# Binder variants against a Bacillales MarR family transcriptional regulator

Target sequence: MGGLSMNRREPVPPELYASLQDASRKLSTQTVFFHQAVAKSLGLNITDHKCLNIVLEMGRATAGQLAELTGLTTGAITSVINRLEKAGFVRRAKDPNDLRVVYVEPIPSNLQPLQDVFAPLGKAMAELYSRYSADELRLILDYLERSAHILARQTERLKG

Starting binder: SKEKERLKDELFRVLYAYIIAKRVIELYEKRGLKKDPDYKEAKKYAKKYWAEAEKLYTEVLKAN

This is the structural model for those sequences.
Amino acid sequence: MGGLSMNRREPVPPELYASLQDASRKLSTQTVFFHQAVAKSLGLNITDHKCLNIVLEMGRATAGQLAELTGLTTGAITSVINRLEKAGFVRRAKDPNDLRVVYVEPIPSNLQPLQDVFAPLGKAMAELYSRYSADELRLILDYLERSAHILARQTERLKG
Amino acid sequence: SKEKERLKDELFRVLYAYIIAKRVIELYEKRGLKKDPDYKEAKKYAKKYWAEAEKLYTEVLKAN
């Protein structure tokens, strides 16, 4: 008997709402600091790391997507991609159904520098996960997925 | 133990690589590009990394 149930509940109390908002803001701040540290660890300037992170998060990105998400010109994006490719973090691939489309993607056989940076975080997070039951982790997963979806919708709303 | 911690370090390195390869695969599949050599390469590495992760996970569970 017992474990968390994923039930609809009453409206959130104001103090709990405020605490959740504050915790979310603090987590977002630490995420920004972490990525700045990743850039430094990889020997990348902030712009190059920002593009690399988009590619890692999305699995691949077009030059156009990188330009839109960073606010950089097409020429600047080309320079970033060249540097990332020379450093061995990404490669170019063409869409065989539309050769005008060029993707930038990670190199599956050459991930060691990224592993060195990101694997310790994954290990630390796994230790945190071990403090929760599977049902509690499923609730947390649901919260994270819904939160990411809401943020994506709000981001799109602001684009107009 | 030092050996258990070493195995965990390696496990999470392999899991990271698996996650990246899986993200690449997902985008190729969404676009119907399963015959692309880059898709086949990503599939090959994802399979390799997953097999390594399963082996390492078992070893971590057995370590003192």

All structures and binding outcomes here are computed predictions, not measurements.

## Trial 1

Binder Tyr45, in helix 2, rests against the target's loop residues Pro108 and Ser109. What does Y45I do?

Result: The modelled interaction gets weaker, with no reliable pose. Isoleucine probably cannot cover the loop as a flat ring does. The starting binder remains the parent sequence, the best so far.

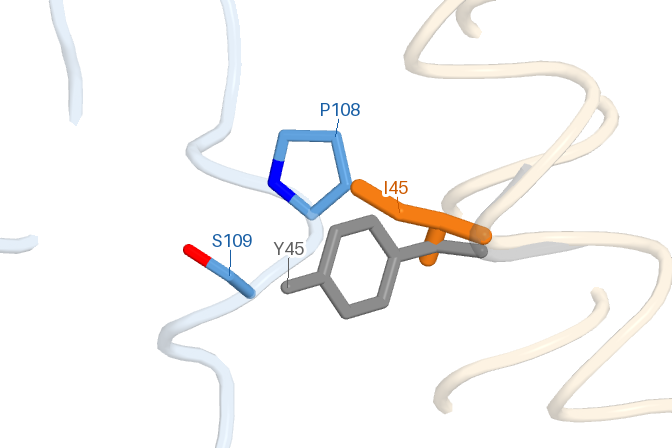
Y45I overlaid on the earlier pose near target Pro108 and Ser109, with the old side chain gray, the new orange and target residues blue. In every panel, a dashed line is a polar contact in that particular model; the discussion ignores those that don't recur across predictions.

## Trial 2

In helix 2, binder Asp38 forms a salt bridge with target Arg91 but lies near the target's negative Glu105. How does D38N fare?

Result: The change is computed to be favorable and is kept. Asn38 touches Arg91 and hydrogen-bonds to Glu105, suggesting that relief from repulsion outweighs the lost salt bridge.

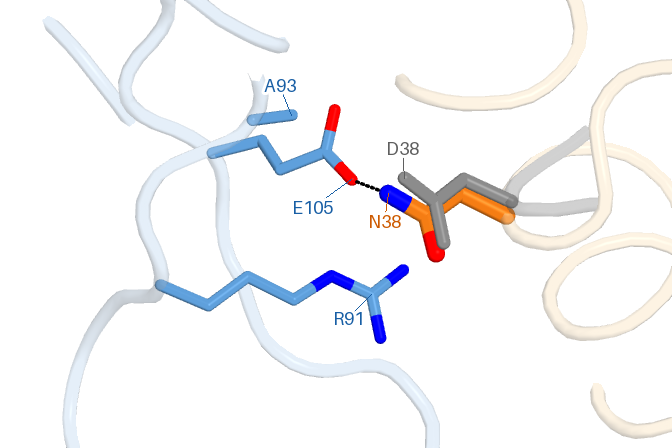
D38N beside target Arg91, Ala93 and Glu105.

## Trial 3

Binder Arg23, in helix 1, hydrogen-bonds to the backbone of target Leu56. What follows from R23M?

Result: The modelled interaction gets much weaker, and the binder's placement becomes uncertain. A likely cause is that methionine's side chain cannot donate that bond.

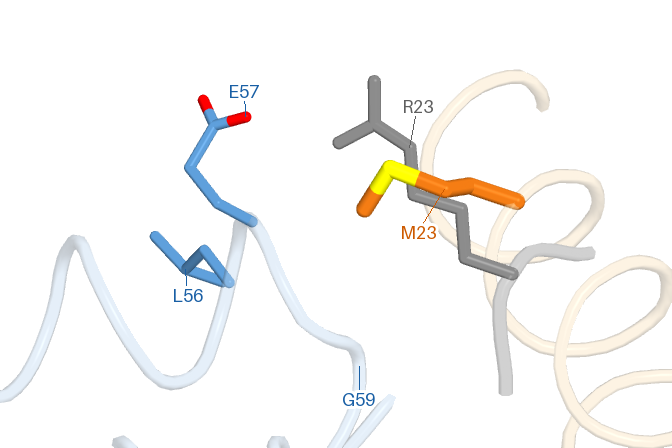
R23M near target Leu56, Glu57 and Gly59.

## Trial 4

Binder Phe12, in helix 1, covers Gly122, Lys123 and Ala126 on a target helix. Binder Glu41, in helix 2, pairs with target Arg91 and hydrogen-bonds to Ser109. What does F12D+E41Q do?

Result: The pair is computed to be strongly unfavorable, leaving no dependable pose. Placing a charge on a largely nonpolar patch and losing a salt bridge could both contribute.

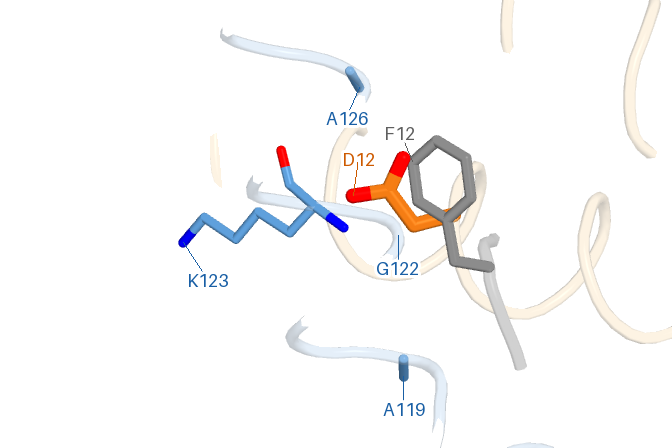
F12D facing target Ala119, Gly122, Lys123 and Ala126.

## Trial 5

What if F12N alone replaces the binder's ring over that same target patch?

Result: Again the modelled interaction gets far weaker, without a trustworthy pose. Asparagine is neutral, so losing the large hydrophobic surface appears costly even without added charge.

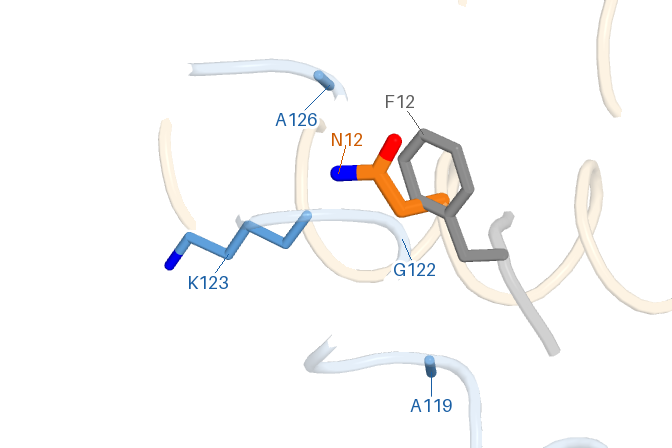
F12N facing target Ala119, Gly122, Lys123 and Ala126.

## Trial 6

In helix 1, binder Arg13 forms a salt bridge with target Asp116, touches Gln115 and Ala119, and makes a backbone hydrogen bond to Gln115. Binder Tyr16 lies against target Leu114, Gln115 and Phe118. How does R13Q+Y16L fare?

Result: This combination is computed to be very unfavorable, and no pose is reliable. The missing charge, the missing ring or both may be responsible.

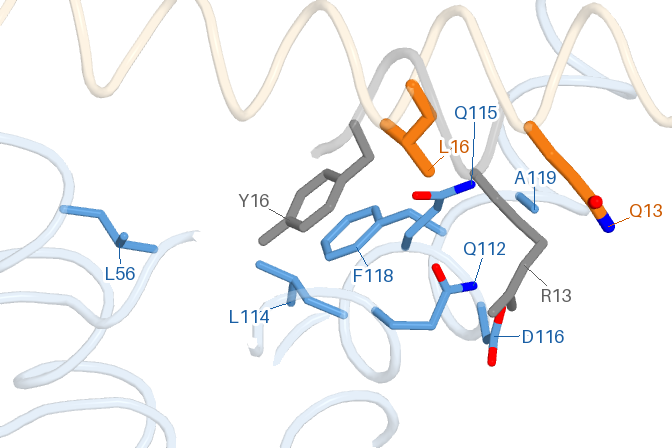
R13Q+Y16L near target Leu114, Gln115, Asp116 and Phe118.

## Trial 7

Further along helix 1, binder Val24 touches target Pro106, and binder Leu27 touches target Arg60. What comes of V24N+L27K?

Result: The modelled interaction gets stronger, and both changes enter the parent sequence. Asn24 hydrogen-bonds to target Glu105 and the Gly59 backbone, while Lys27 lies against Gly59 and Arg60. Polar groups may suit this region, though neither change is tested alone.

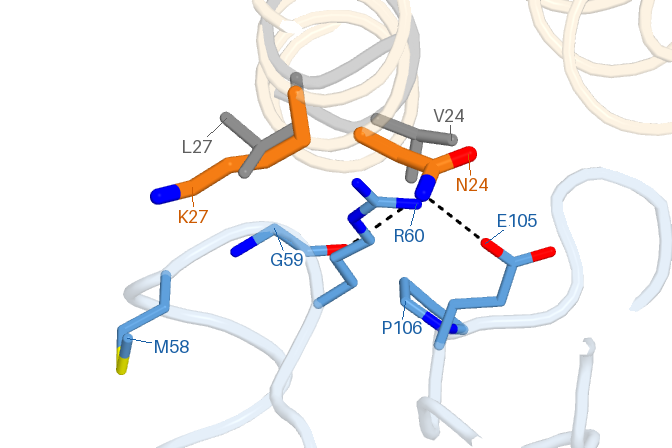
V24N+L27K near target Gly59, Arg60, Glu105 and Pro106.

## Trial 8

Binder Lys8, early in helix 1, leans on target Lys123. What is the effect of K8Y?

Result: It is computed to be unfavorable. Tyr8 only grazes Lys123, perhaps because a rigid ring cannot follow it as a flexible chain can.

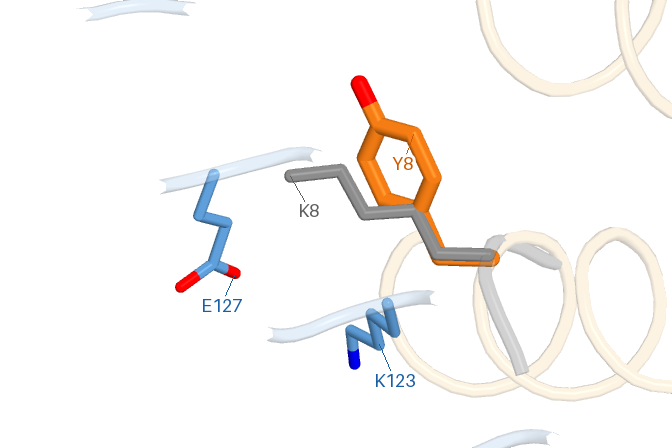
K8Y beside target Lys123 and Glu127.

## Trial 9

In helix 1, binder Ala17 touches target Gln115, while binder Arg31 pairs with target Asp95 close to the positive Arg60. What does A17V+R31K do?

Result: The modelled interaction gets much weaker. Val17 still touches Gln115, but Lys31 has no steady partner, and binder Arg23 and Asn24 lose their hydrogen bonds to the target. Either change may have shifted the helix.

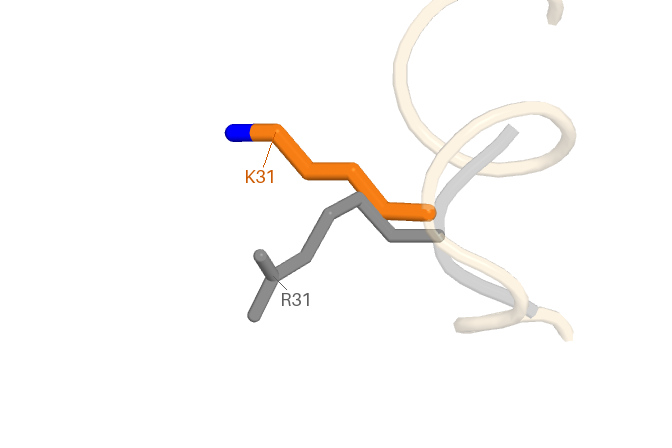
R31K with the old binder overlaid on the new pose and no target residue near enough to draw.

## Trial 10

Binder Ala21, in helix 1, makes no consistent target contact. What happens with A21L?

Result: A stronger modelled interaction makes this the parent sequence. Leu21 reaches target Pro108 and Leu111, probably filling hydrophobic space that alanine leaves empty. Binder Arg23 and Asp36 gain salt bridges to target Glu57 and Arg60, respectively, while binder Ile20 loses its close packing.

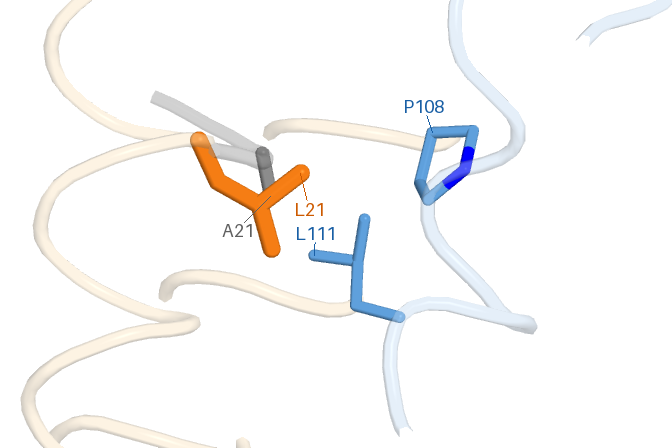
A21L beside target Pro108 and Leu111.

## Trial 11

Neighboring binder Ile20 now only brushes target Leu56 and Leu111. How does I20K fare?

Result: The change is computed to be highly unfavorable. Lys20 finds no stable contact, and binder Tyr45 leaves target Pro108. A charge beside these leucines may be costly even where packing is loose.

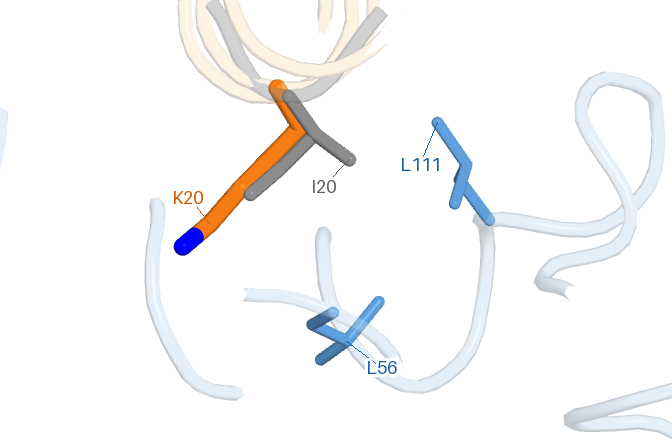
I20K near target Leu56 and Leu111.

## Trial 12

Binder Arg13 engages target Gln115, Asp116 and Ala119. Binder Ile20 skims target Leu56 and Leu111, and binder Asn24 now hardly reaches target Gly59. In the binder's loop, Asp36 pairs with target Arg60 near Glu105. What does R13K+I20V+N24V+D36E do?

Result: The modelled interaction gets stronger, and the whole set is carried forward. Lys13, Val20 and Glu36 preserve their predecessors' contacts, the restored Val24 sits against Gly59, and binder Asn38 gains a hydrogen bond to the target's Pro106 backbone. The fit may be closer, but no single change can take the credit.

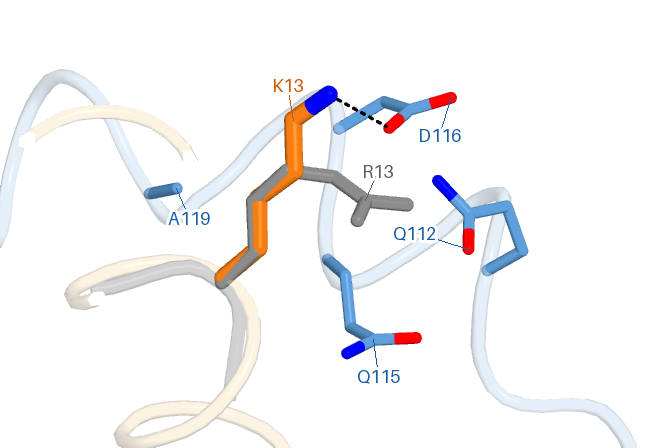
R13K among target Gln112, Gln115, Asp116 and Ala119.

## Trial 13

Binder Tyr16 still spans target Leu114, Gln115 and Phe118. What follows from Y16T?

Result: The modelled interaction gets weaker. Thr16 retains only Gln115, and is probably too short to reach the hydrophobic residues.

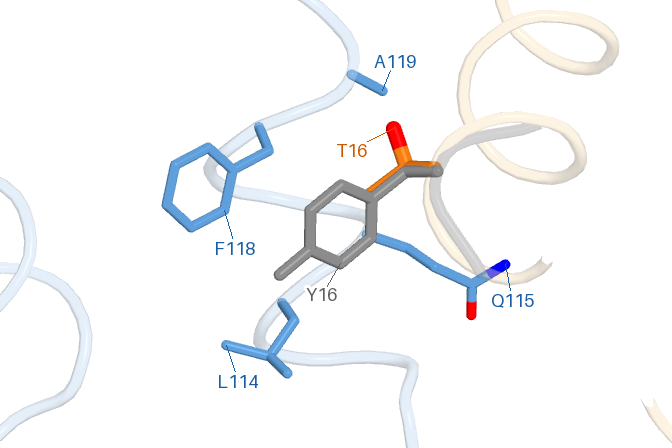
Y16T near target Leu114, Gln115, Phe118 and Ala119.

## Trial 14

Binder Lys27 touches target Met58, whose backbone accepts a hydrogen bond from binder Arg31. Binder Tyr28 lies on target Gly59 and Arg60 and hydrogen-bonds to Glu105. Binder Thr58, in helix 2, has no steady target contact. How does K27L+Y28F+R31N+T58S fare?

Result: Together they are computed to be strongly unfavorable. Leu27 and Phe28 touch Arg60, while Asn31 and Ser58 lack consistent partners. Losing the hydrogen bonds from tyrosine's hydroxyl and arginine may matter, though the effects cannot be separated.

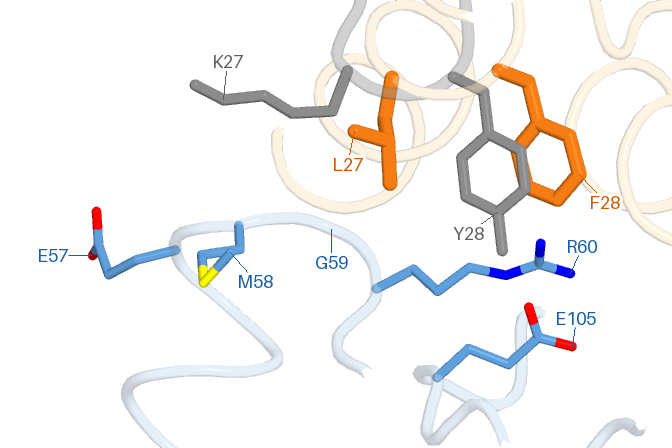
K27L+Y28F near target Met58, Gly59, Arg60 and Glu105.

## Trial 15

Binder Lys13 pairs with target Asp116 and touches Gln115 and Ala119, while binder Tyr16 covers target Leu114, Gln115 and Phe118. What does K13S+Y16Q do?

Result: The modelled interaction gets far weaker. Ser13 hydrogen-bonds to target Asp116 and the Gln112 backbone, and Gln16 keeps Gln115 and Phe118. The new bonds apparently cannot make up for the lost salt bridge and aromatic packing.

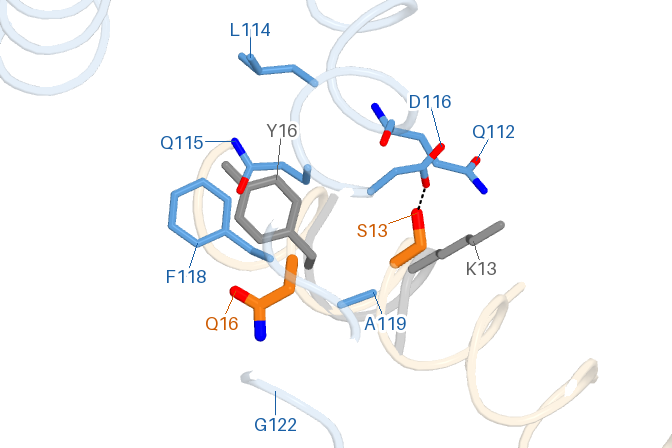
K13S+Y16Q near target Gln112, Gln115, Asp116 and Phe118.

## Trial 16

Binder Phe12 covers target Ala119, Gly122, Lys123 and Ala126. Binder Ala42, in helix 2, just reaches target Pro108. What comes of F12I+A42L?

Result: The pair is computed to be very unfavorable. Leu42 settles against Pro108, but Ile12 keeps only Ala119 and Gly122. Reduced coverage would fit the other Phe12 replacements, although Leu42 may also contribute.

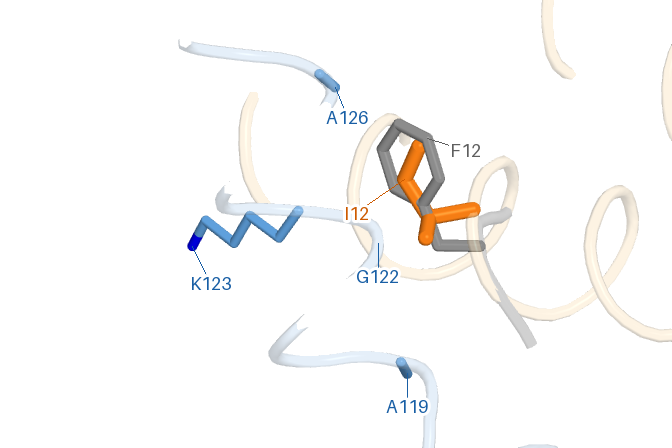
F12I facing target Ala119, Gly122, Lys123 and Ala126.

## Trial 17

Binder Phe12 and Tyr16 line the target helix from Leu114 to Ala126. Binder Glu41 contacts target Arg91 and Pro108, and binder Tyr45 contacts target Pro108 and Ser109. What does F12S+Y16I+E41A+Y45I do?

Result: The modelled interaction gets much weaker, and the binder cannot be placed reliably. Removing the rings and a salt bridge together probably strips away too much interface.

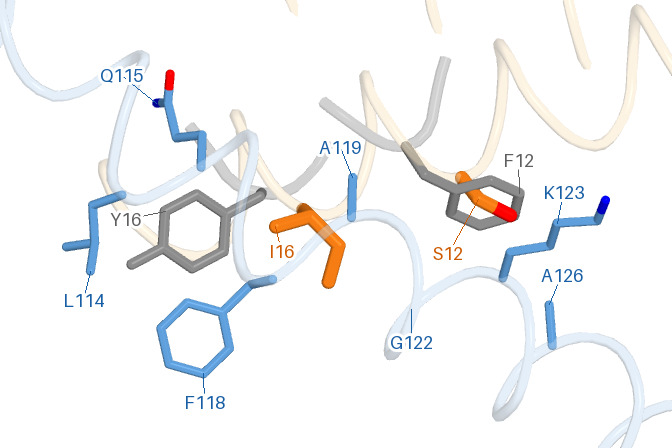
F12S+Y16I near target Leu114, Phe118, Gly122 and Ala126.

## The best design

The parent sequence from trial 12 ranks highest, with a far stronger modelled interaction than the start, from which it differs by R13K+I20V+A21L+L27K+D36E+D38N.

Final binder: SKEKERLKDELFKVLYAYIVLKRVIEKYEKRGLKKEPNYKEAKKYAKKYWAEAEKLYTEVLKAN

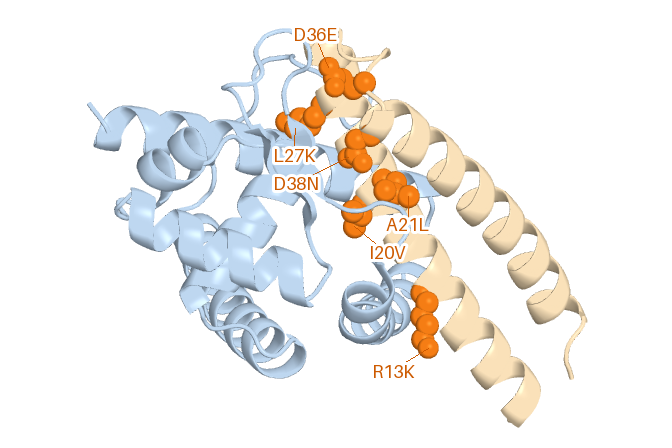
The final complex, with the target pale blue, the binder pale orange and side chains that differ from the start as orange spheres.

## What this target wants

The predictions favor aromatic binder residues at the main packing sites: Phe12 over target Gly122 and Ala126, Tyr16 against target Leu114 and Phe118, and Tyr45 on target Pro108. They also favor leucine at binder position 21, reaching target Pro108 and Leu111, beside a nonpolar residue at position 20.

Among polar binder residues, they favor flexible Lys8 along target Lys123, Arg23 near target Leu56 and Glu57, and neutral Asn38 beside target Glu105. Support for a positive charge at binder position 13, and for binder Tyr28, Arg31 and Glu41, comes only from combined changes.

The predictions argue against replacing the binder's interface rings with smaller side chains, putting lysine at position 20, removing the hydrogen-bond donor at 23 or leaving a negative charge at 38.